Biochemist: The target is the bacterial transcriptional repressor DicA: MAGTNSDQKSIANRLKSAREQAGLSQGQVAKLVGMHRPTISEIEAGRRSVKAQEVSTFSELYEVSEDWLLSGMEHLTTTIELAARELKGLTPDDLNTVLNTIRRLRTCREADNE

The starting nanobody, numbered sequentially rather than by an antibody scheme, is: QVQLVETGGGLVQAGGSLRLSCATSGFISRVSIMGWYRQAPGKERELVASITRLGVTDYADSVKGRFTISRDNAKNTISLEMNSLKPDDTAVYYCNIKDLRPGGTENWGQGTQVTVSS

Structural biologist: Every structure and binding outcome here comes from computational prediction, not measurement.

Biochemist: Do V31I, S32R, L54I and P102K together give the target a stronger partner?

Structural biologist: No, a much weaker one is predicted. Originally, binder V31 in CDR1 packs against target L24, L32 and L61, while S32 only grazes target L32. Binder L54 in CDR2 meets target V33, and P102 in CDR3 meets G23. The variant has no reliable placement, so I cannot single out a cause.

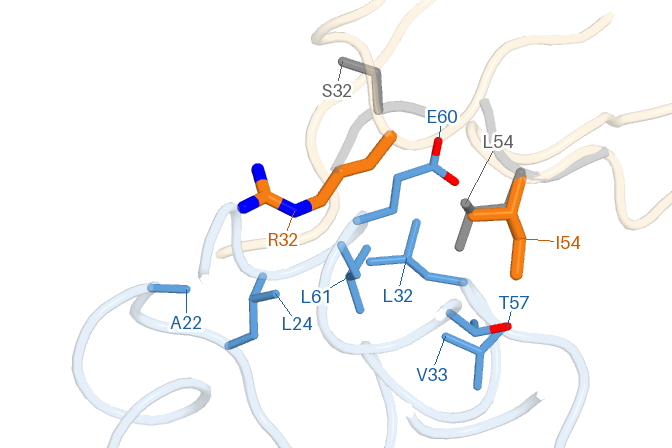
L54I and S32R overlaid on the earlier pose near target L24, L32, V33 and L61, with old side chains gray, new ones orange and target residues blue. Dashes in these pictures mark polar contacts in a single prediction; only those that persist from model to model count as bonds in the text.

Biochemist: What happens to binding with S32Y alone?

Structural biologist: Predicted binding decreases sharply, again without a dependable pose. The binder's serine makes little contact, so perhaps its small size matters for the shape of CDR1.

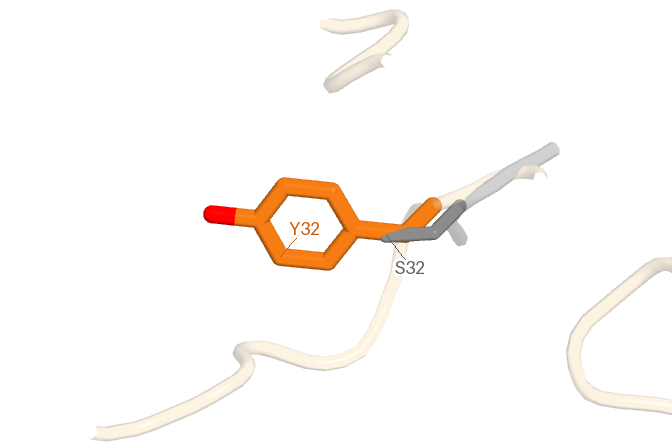
S32Y, with no target residue near enough to draw.

Biochemist: Would you estimate that R30L with L54I improves, impairs or maintains binding?

Structural biologist: It likely impairs it. Binder R30 lies against target E60 and forms a salt bridge with E63, which leucine cannot do. Isoleucine also reshapes the side chain facing target V33. Either could matter, but the pose is too uncertain to tell. The starting design remains the running best.

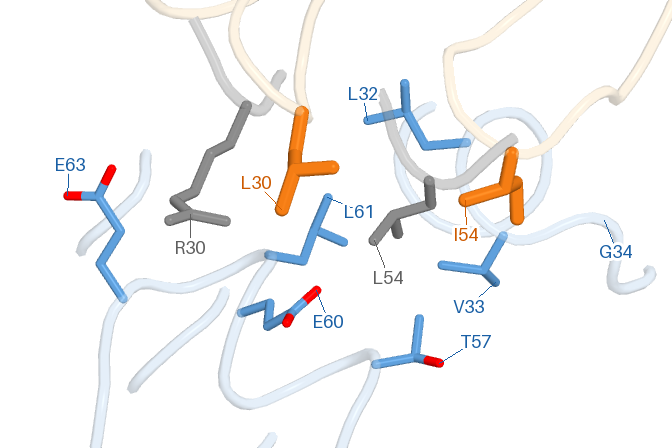
R30L and L54I near target V33, E60, L61 and E63.

Biochemist: Consider R53Y. Does it raise, lower or preserve binding?

Structural biologist: It raises predicted binding greatly and becomes the running best. The arginine in CDR2 has no stable contact, whereas tyrosine packs against E60 on a target helix. Binder R30 also gains a hydrogen bond to the E60 backbone. A fairly rigid ring seems to suit this spot better than a flexible positive chain, even beside an acid.

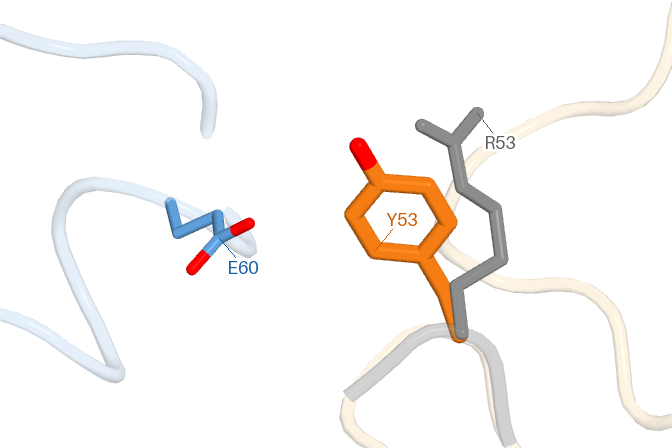
R53Y beside target E60.

Biochemist: Does L54N with P102G sacrifice binding strength?

Structural biologist: Yes, a great deal is predicted to go. In the running best, binder L54 covers target V33, E60 and L61. Asparagine trades that for a hydrogen bond to E60, glycine gives up target G23, and binder Y53 leaves E60. Binder L100 gains a backbone hydrogen bond to target Q28, but the new bonds apparently cannot repay the lost packing.

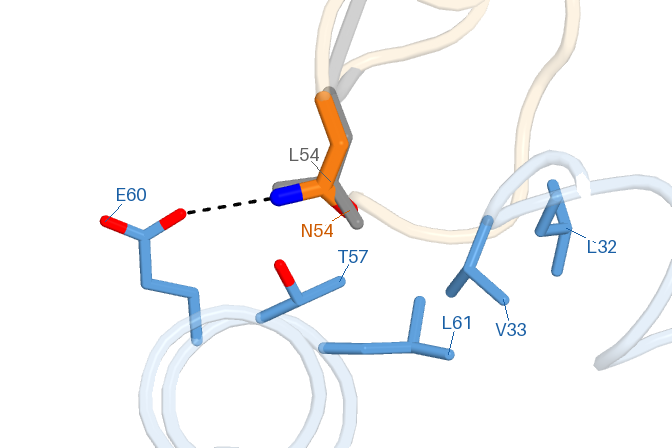
L54N near target V33, E60 and L61.

Biochemist: Does a variant with R30Y, I33Q, T52W and L54D gain or lose affinity?

Structural biologist: It loses much of its predicted affinity and has no trustworthy pose. Four contacts are altered at once: binder R30 with target E60 and E63, I33 with K31, T52 with L32, and L54 with V33, E60 and L61. Threonine's hydrogen bond to the target L32 backbone may be hard for a bulky tryptophan to replace, but the effects are inseparable.

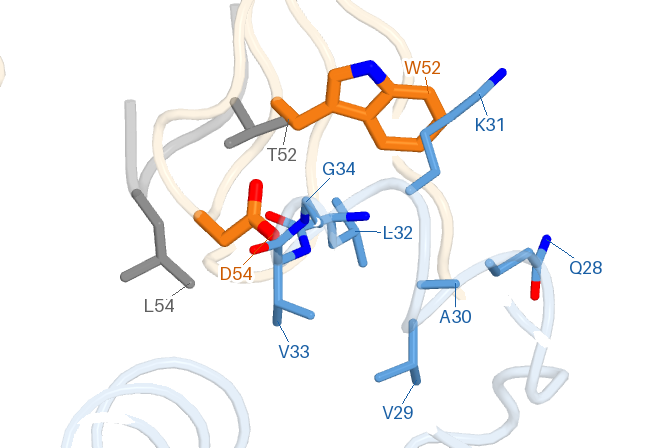
L54D and T52W overlaid on the earlier pose near target K31, L32, V33 and G34.

Biochemist: Does S32F give the target a stronger partner than the running best?

Structural biologist: No, a far weaker one in the prediction. Like serine, phenylalanine only brushes target L32. Binder R30 gains a salt bridge to target E63, but Y53 loses E60. Both aromatics fare badly here, which suggests that bulk disturbs the neighboring loops without adding useful contact.

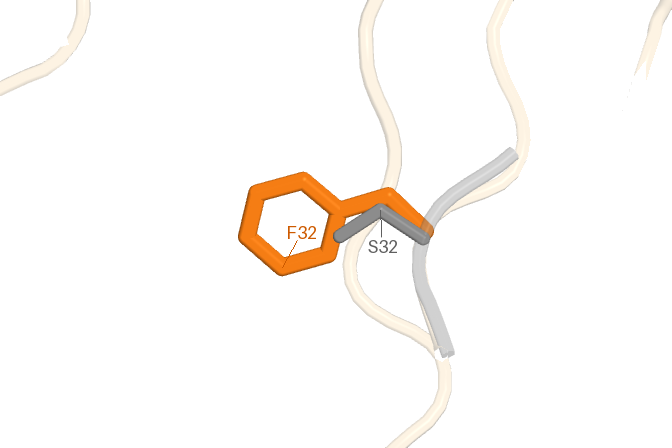
S32F, with no target residue within drawing range.

Biochemist: What happens to binding with V31A and P102N?

Structural biologist: Predicted binding increases, and both changes enter the running best. Binder A31 keeps target L24 but gives up L32 and L61. N102 replaces proline's packing on target G23 with a hydrogen bond between their backbones, and binder L100 bonds through its backbone to target Q28. Unlike proline, asparagine has a backbone NH and more freedom, which may help CDR3 settle. Neither change is tested alone.

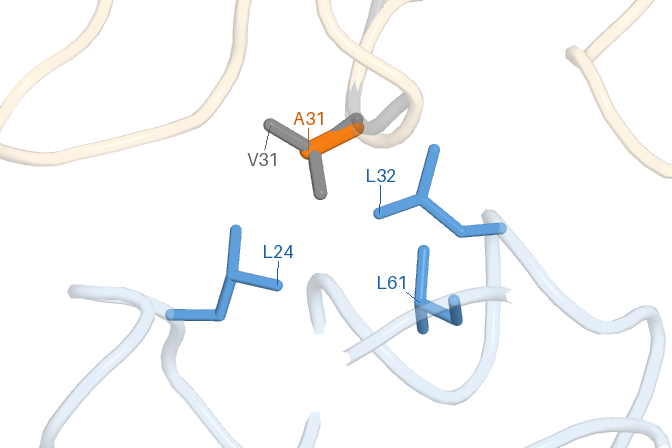
V31A near target L24, L32 and L61.

Biochemist: What is your estimate for I28V?

Structural biologist: It likely maintains binding. Neither residue at this CDR1 position holds a contact with the target, so trimming one carbon seems immaterial. The running best keeps isoleucine.

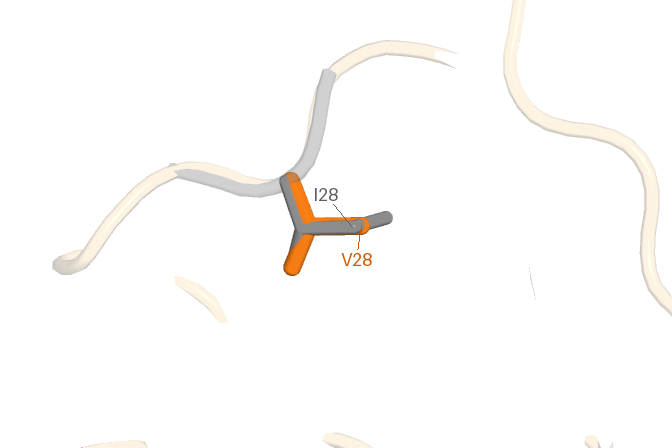
I28V, with no target residue close enough to show.

Biochemist: Consider I33M, Y53M, L54N and L100T together. Which way does binding move?

Structural biologist: They lower it greatly in the model. Binder M33 keeps target K31 but loses L32, M53 leaves E60, and N54 only skims the surface leucine covered. T100 retains the backbone bond to target Q28 without packing on Q28 or L32. Binder R30 also loses its bond to E60, though R101 reaches target A22. The widespread loss of packing is a plausible cause.

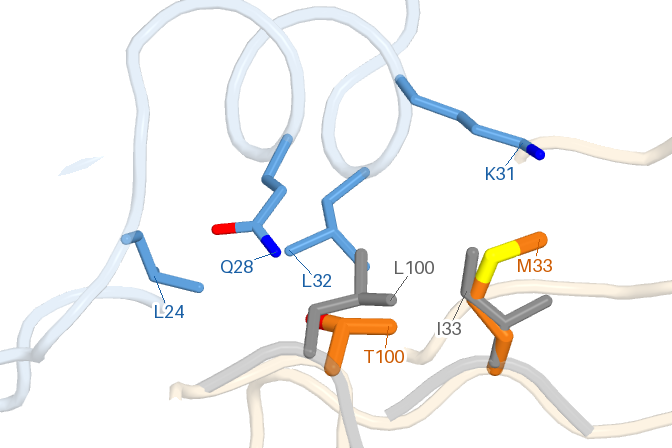
L100T and I33M near target L24, Q28, K31 and L32.

Biochemist: Does L54D alone sacrifice binding strength?

Structural biologist: Yes, heavily, by prediction. Leucine packs against target V33 and E60, while aspartate makes only glancing contacts. A negative charge probably fits poorly between a nonpolar patch and a glutamate. The interface rearranges: binder R30 and R101 gain salt bridges to target E60 and E63, but R30 loses its bond to the E60 backbone and A31 leaves target L24. Extra salt bridges need not mean a better design.

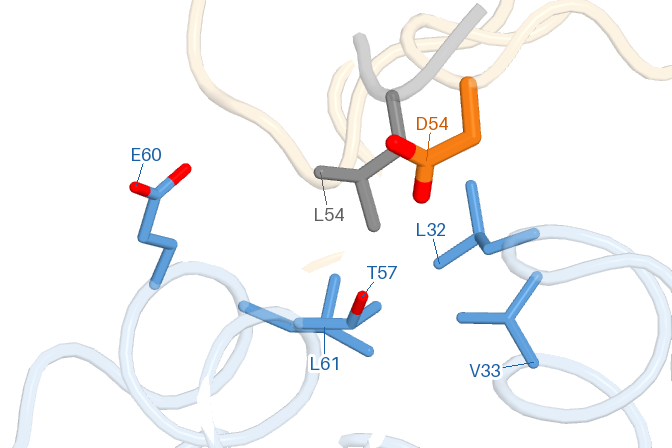
L54D near target L32, V33, T57, E60 and L61.

Biochemist: Does the A31Y and L100N variant gain or lose affinity?

Structural biologist: It is predicted to lose a lot. Binder Y31 extends from target L24 to A22, L32 and L61, while N100 keeps its backbone bond to Q28 but stops packing against it. Meanwhile, binder R30 and Y53 lose their packing on target E60, and N102 swaps its G23 bond for one to Q28. The large ring may push the loops out of position, though the lost leucine could also be responsible.

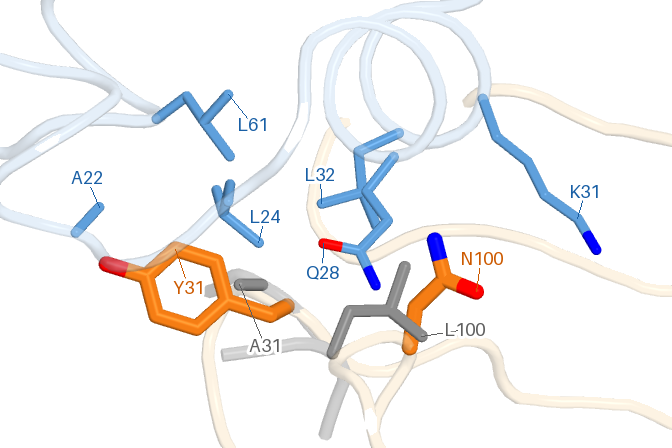
L100N and A31Y near target A22, L24, Q28, L32 and L61.

Biochemist: Could Y53S with L54Q give the target a stronger partner?

Structural biologist: No, the modelled partner is weaker. Binder S53 loses tyrosine's contact with target E60, and Q54 rests on L32 instead of V33 and E60. These polar replacements seem to cover the helix less well.

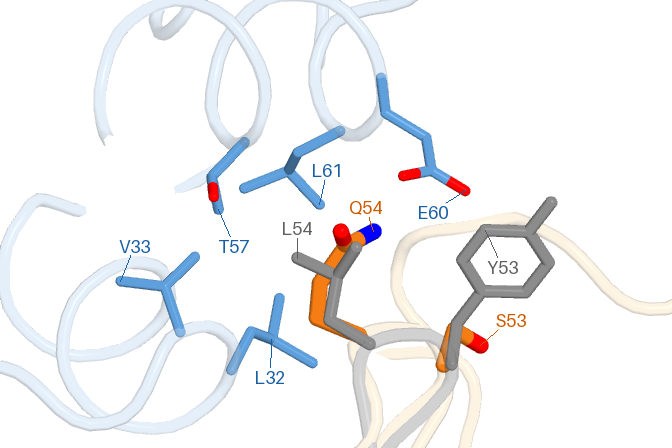
L54Q and Y53S near target L32, V33, E60 and L61.

Biochemist: What happens with L54F, K98D, N102R and E106T?

Structural biologist: Binding is expected to increase, and all four join the running best. Binder F54 keeps target V33 and E60 and adds T57 and L61. R102 keeps the backbone bond to target G23 and also packs there, while Y53 gains a hydrogen bond to E60. Binder R30 loses target E63, and I33 loses L32. CDR3 positions 98 and 106 have no stable contact before or after. The broad phenyl ring is an attractive explanation, but its share is not isolated.

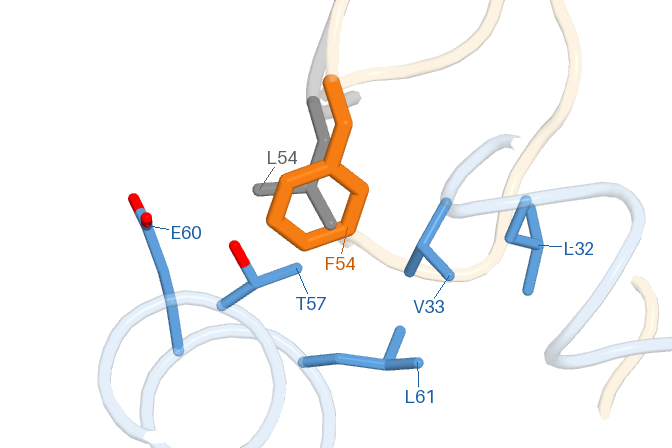
L54F near target V33, T57, E60 and L61.

Biochemist: Would you expect V56Q with R101L to improve, impair or maintain binding?

Structural biologist: It likely impairs it. Binder Q56 in CDR2 touches target V33 and G34 just as valine does, and L101 adds A22 to arginine's contact with L24. However, the flanking binder residues L100 and R102 lose their backbone bonds to target Q28 and G23. That suggests an unfavorable shift in CDR3.

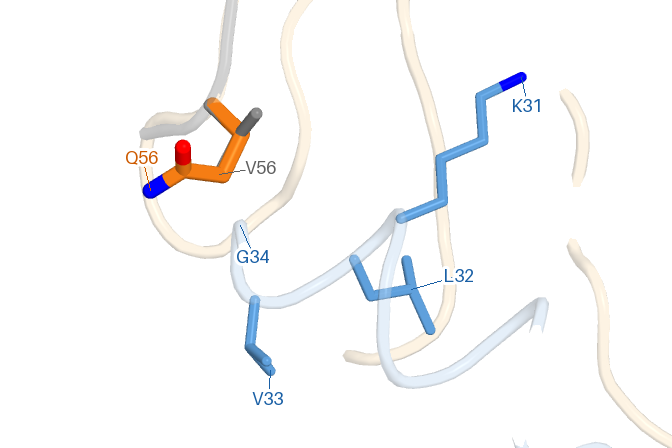
V56Q near target V33 and G34, with the old binder overlaid on the new pose.

Biochemist: Consider A31P, Y53R, F54S and R102K. Do they raise, lower or preserve binding?

Structural biologist: They lower predicted binding sharply, leaving no credible pose. The binder gives up both rings that meet target E60, proline constrains the backbone beside target L24, and lysine replaces the arginine on G23. Losing the rings fits earlier steps, but any of the four could contribute.

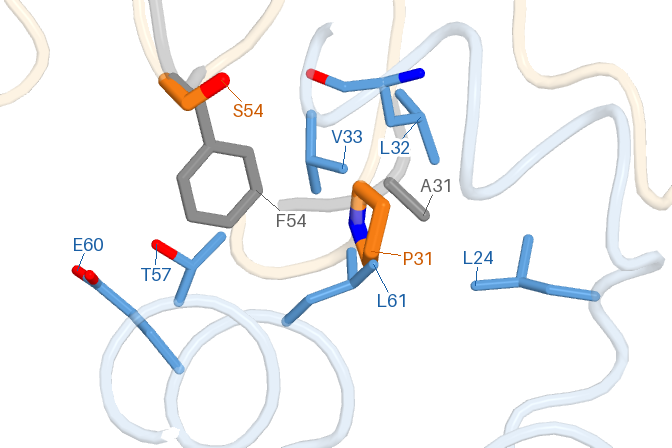
F54S and A31P overlaid on the earlier pose near target L24, V33, E60 and L61.

Biochemist: Does I33E with R102T sacrifice strength?

Structural biologist: Yes, predicted strength falls. Binder E33 turns isoleucine's packing on target K31 into a salt bridge, but T102 loses G23 entirely and A31 loses L24. Binder R30, L100 and R101 pick up other contacts, apparently without compensating. A salt bridge often gains little once both charges have shed water.

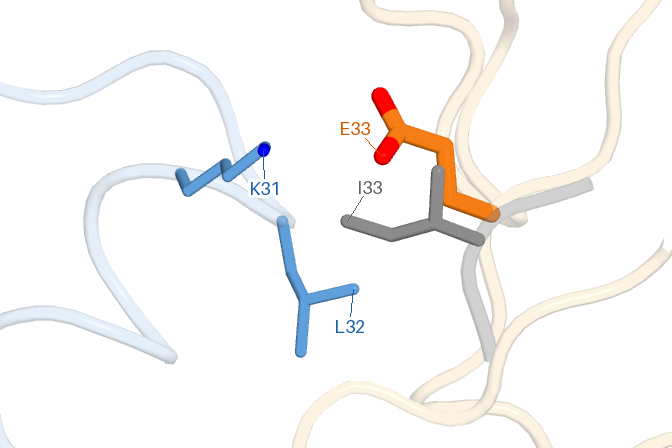
I33E near target K31 and L32.

Biochemist: Does I33P gain or lose affinity?

Structural biologist: It loses heavily in the prediction. Proline touches target L32 instead of K31, and binder R102 loses both its bond and its packing at target G23. Restricting the backbone at the end of CDR1 may therefore affect how CDR3 sits.

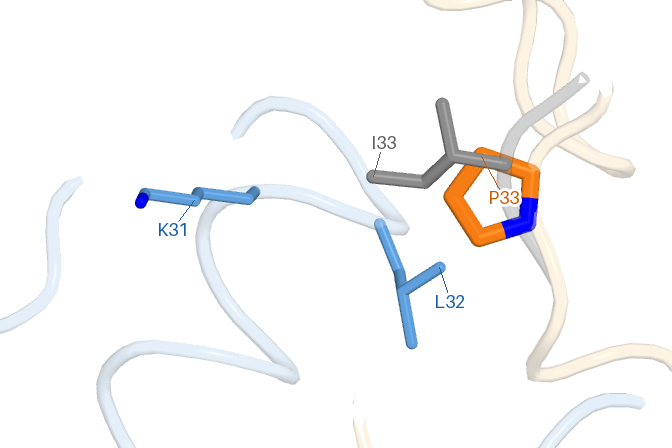
I33P near target K31 and L32.

Biochemist: Does T52M with R102L give the target a stronger partner?

Structural biologist: No, a much weaker one is computed. Binder M52 packs on target K31 and L32, but lacks the hydroxyl to maintain threonine's hydrogen bond to the L32 backbone. L102 loses target G23, although binder R101 now touches it. Two hydrogen bonds disappear together, and either loss could matter.

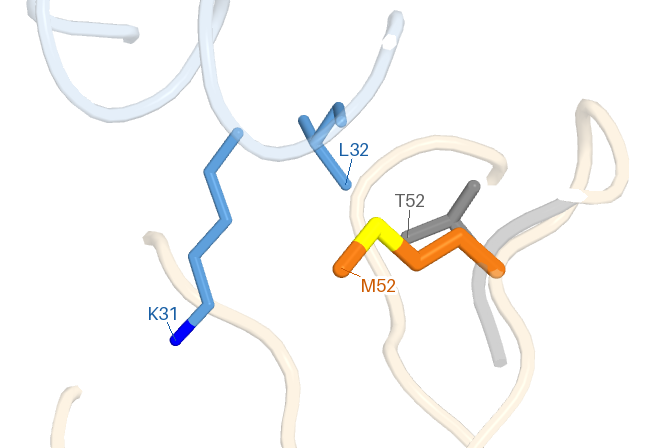
T52M near target K31 and L32.

Biochemist: Which design is best overall?

Structural biologist: The one carrying V31A, R53Y, L54F, K98D, P102R and E106T. It has a confidently modelled interface and is predicted to bind far better than the start.

Its sequence is: QVQLVETGGGLVQAGGSLRLSCATSGFISRASIMGWYRQAPGKERELVASITYFGVTDYADSVKGRFTISRDNAKNTISLEMNSLKPDDTAVYYCNIDDLRRGGTTNWGQGTQVTVSS

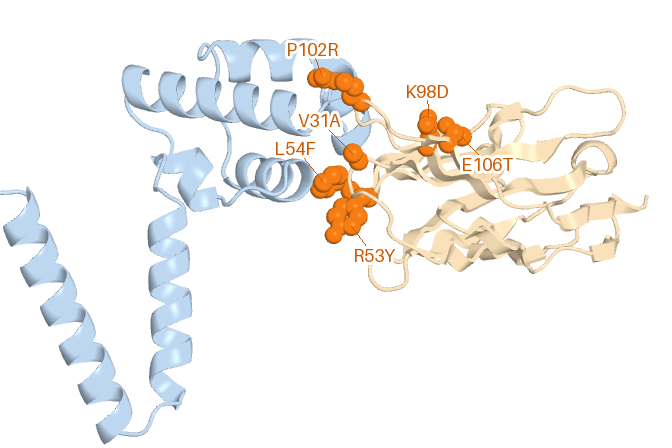
The final complex, with the target pale blue, the binder pale orange and side chains that differ from the start as orange spheres.

Biochemist: What does this target want from a binder?

Structural biologist: The predictions favor two aromatic rings in CDR2: Y53 against target E60, and F54 across V33, T57, E60 and L61. Tyrosine has the clearest support, since it helps on its own. Beside them, binder T52 offers a small hydrogen-bonding side chain to the target L32 backbone, and V56 a compact nonpolar one to V33 and G34.

In CDR1, they favor R30 bonding to the target E60 backbone, a small residue at 31 against target L24, serine at 32, and isoleucine at 33 against target K31. In CDR3, they favor a nonpolar L100 on target Q28 and L32, R101 on L24, and asparagine or arginine at 102, with backbone bonds to Q28 and G23. Many of these preferences rest on combined changes.

They disfavor bulk at binder position 32, proline at 33, and polar or acidic residues at 54. They also argue against trading close packing and backbone hydrogen bonds for extra salt bridges.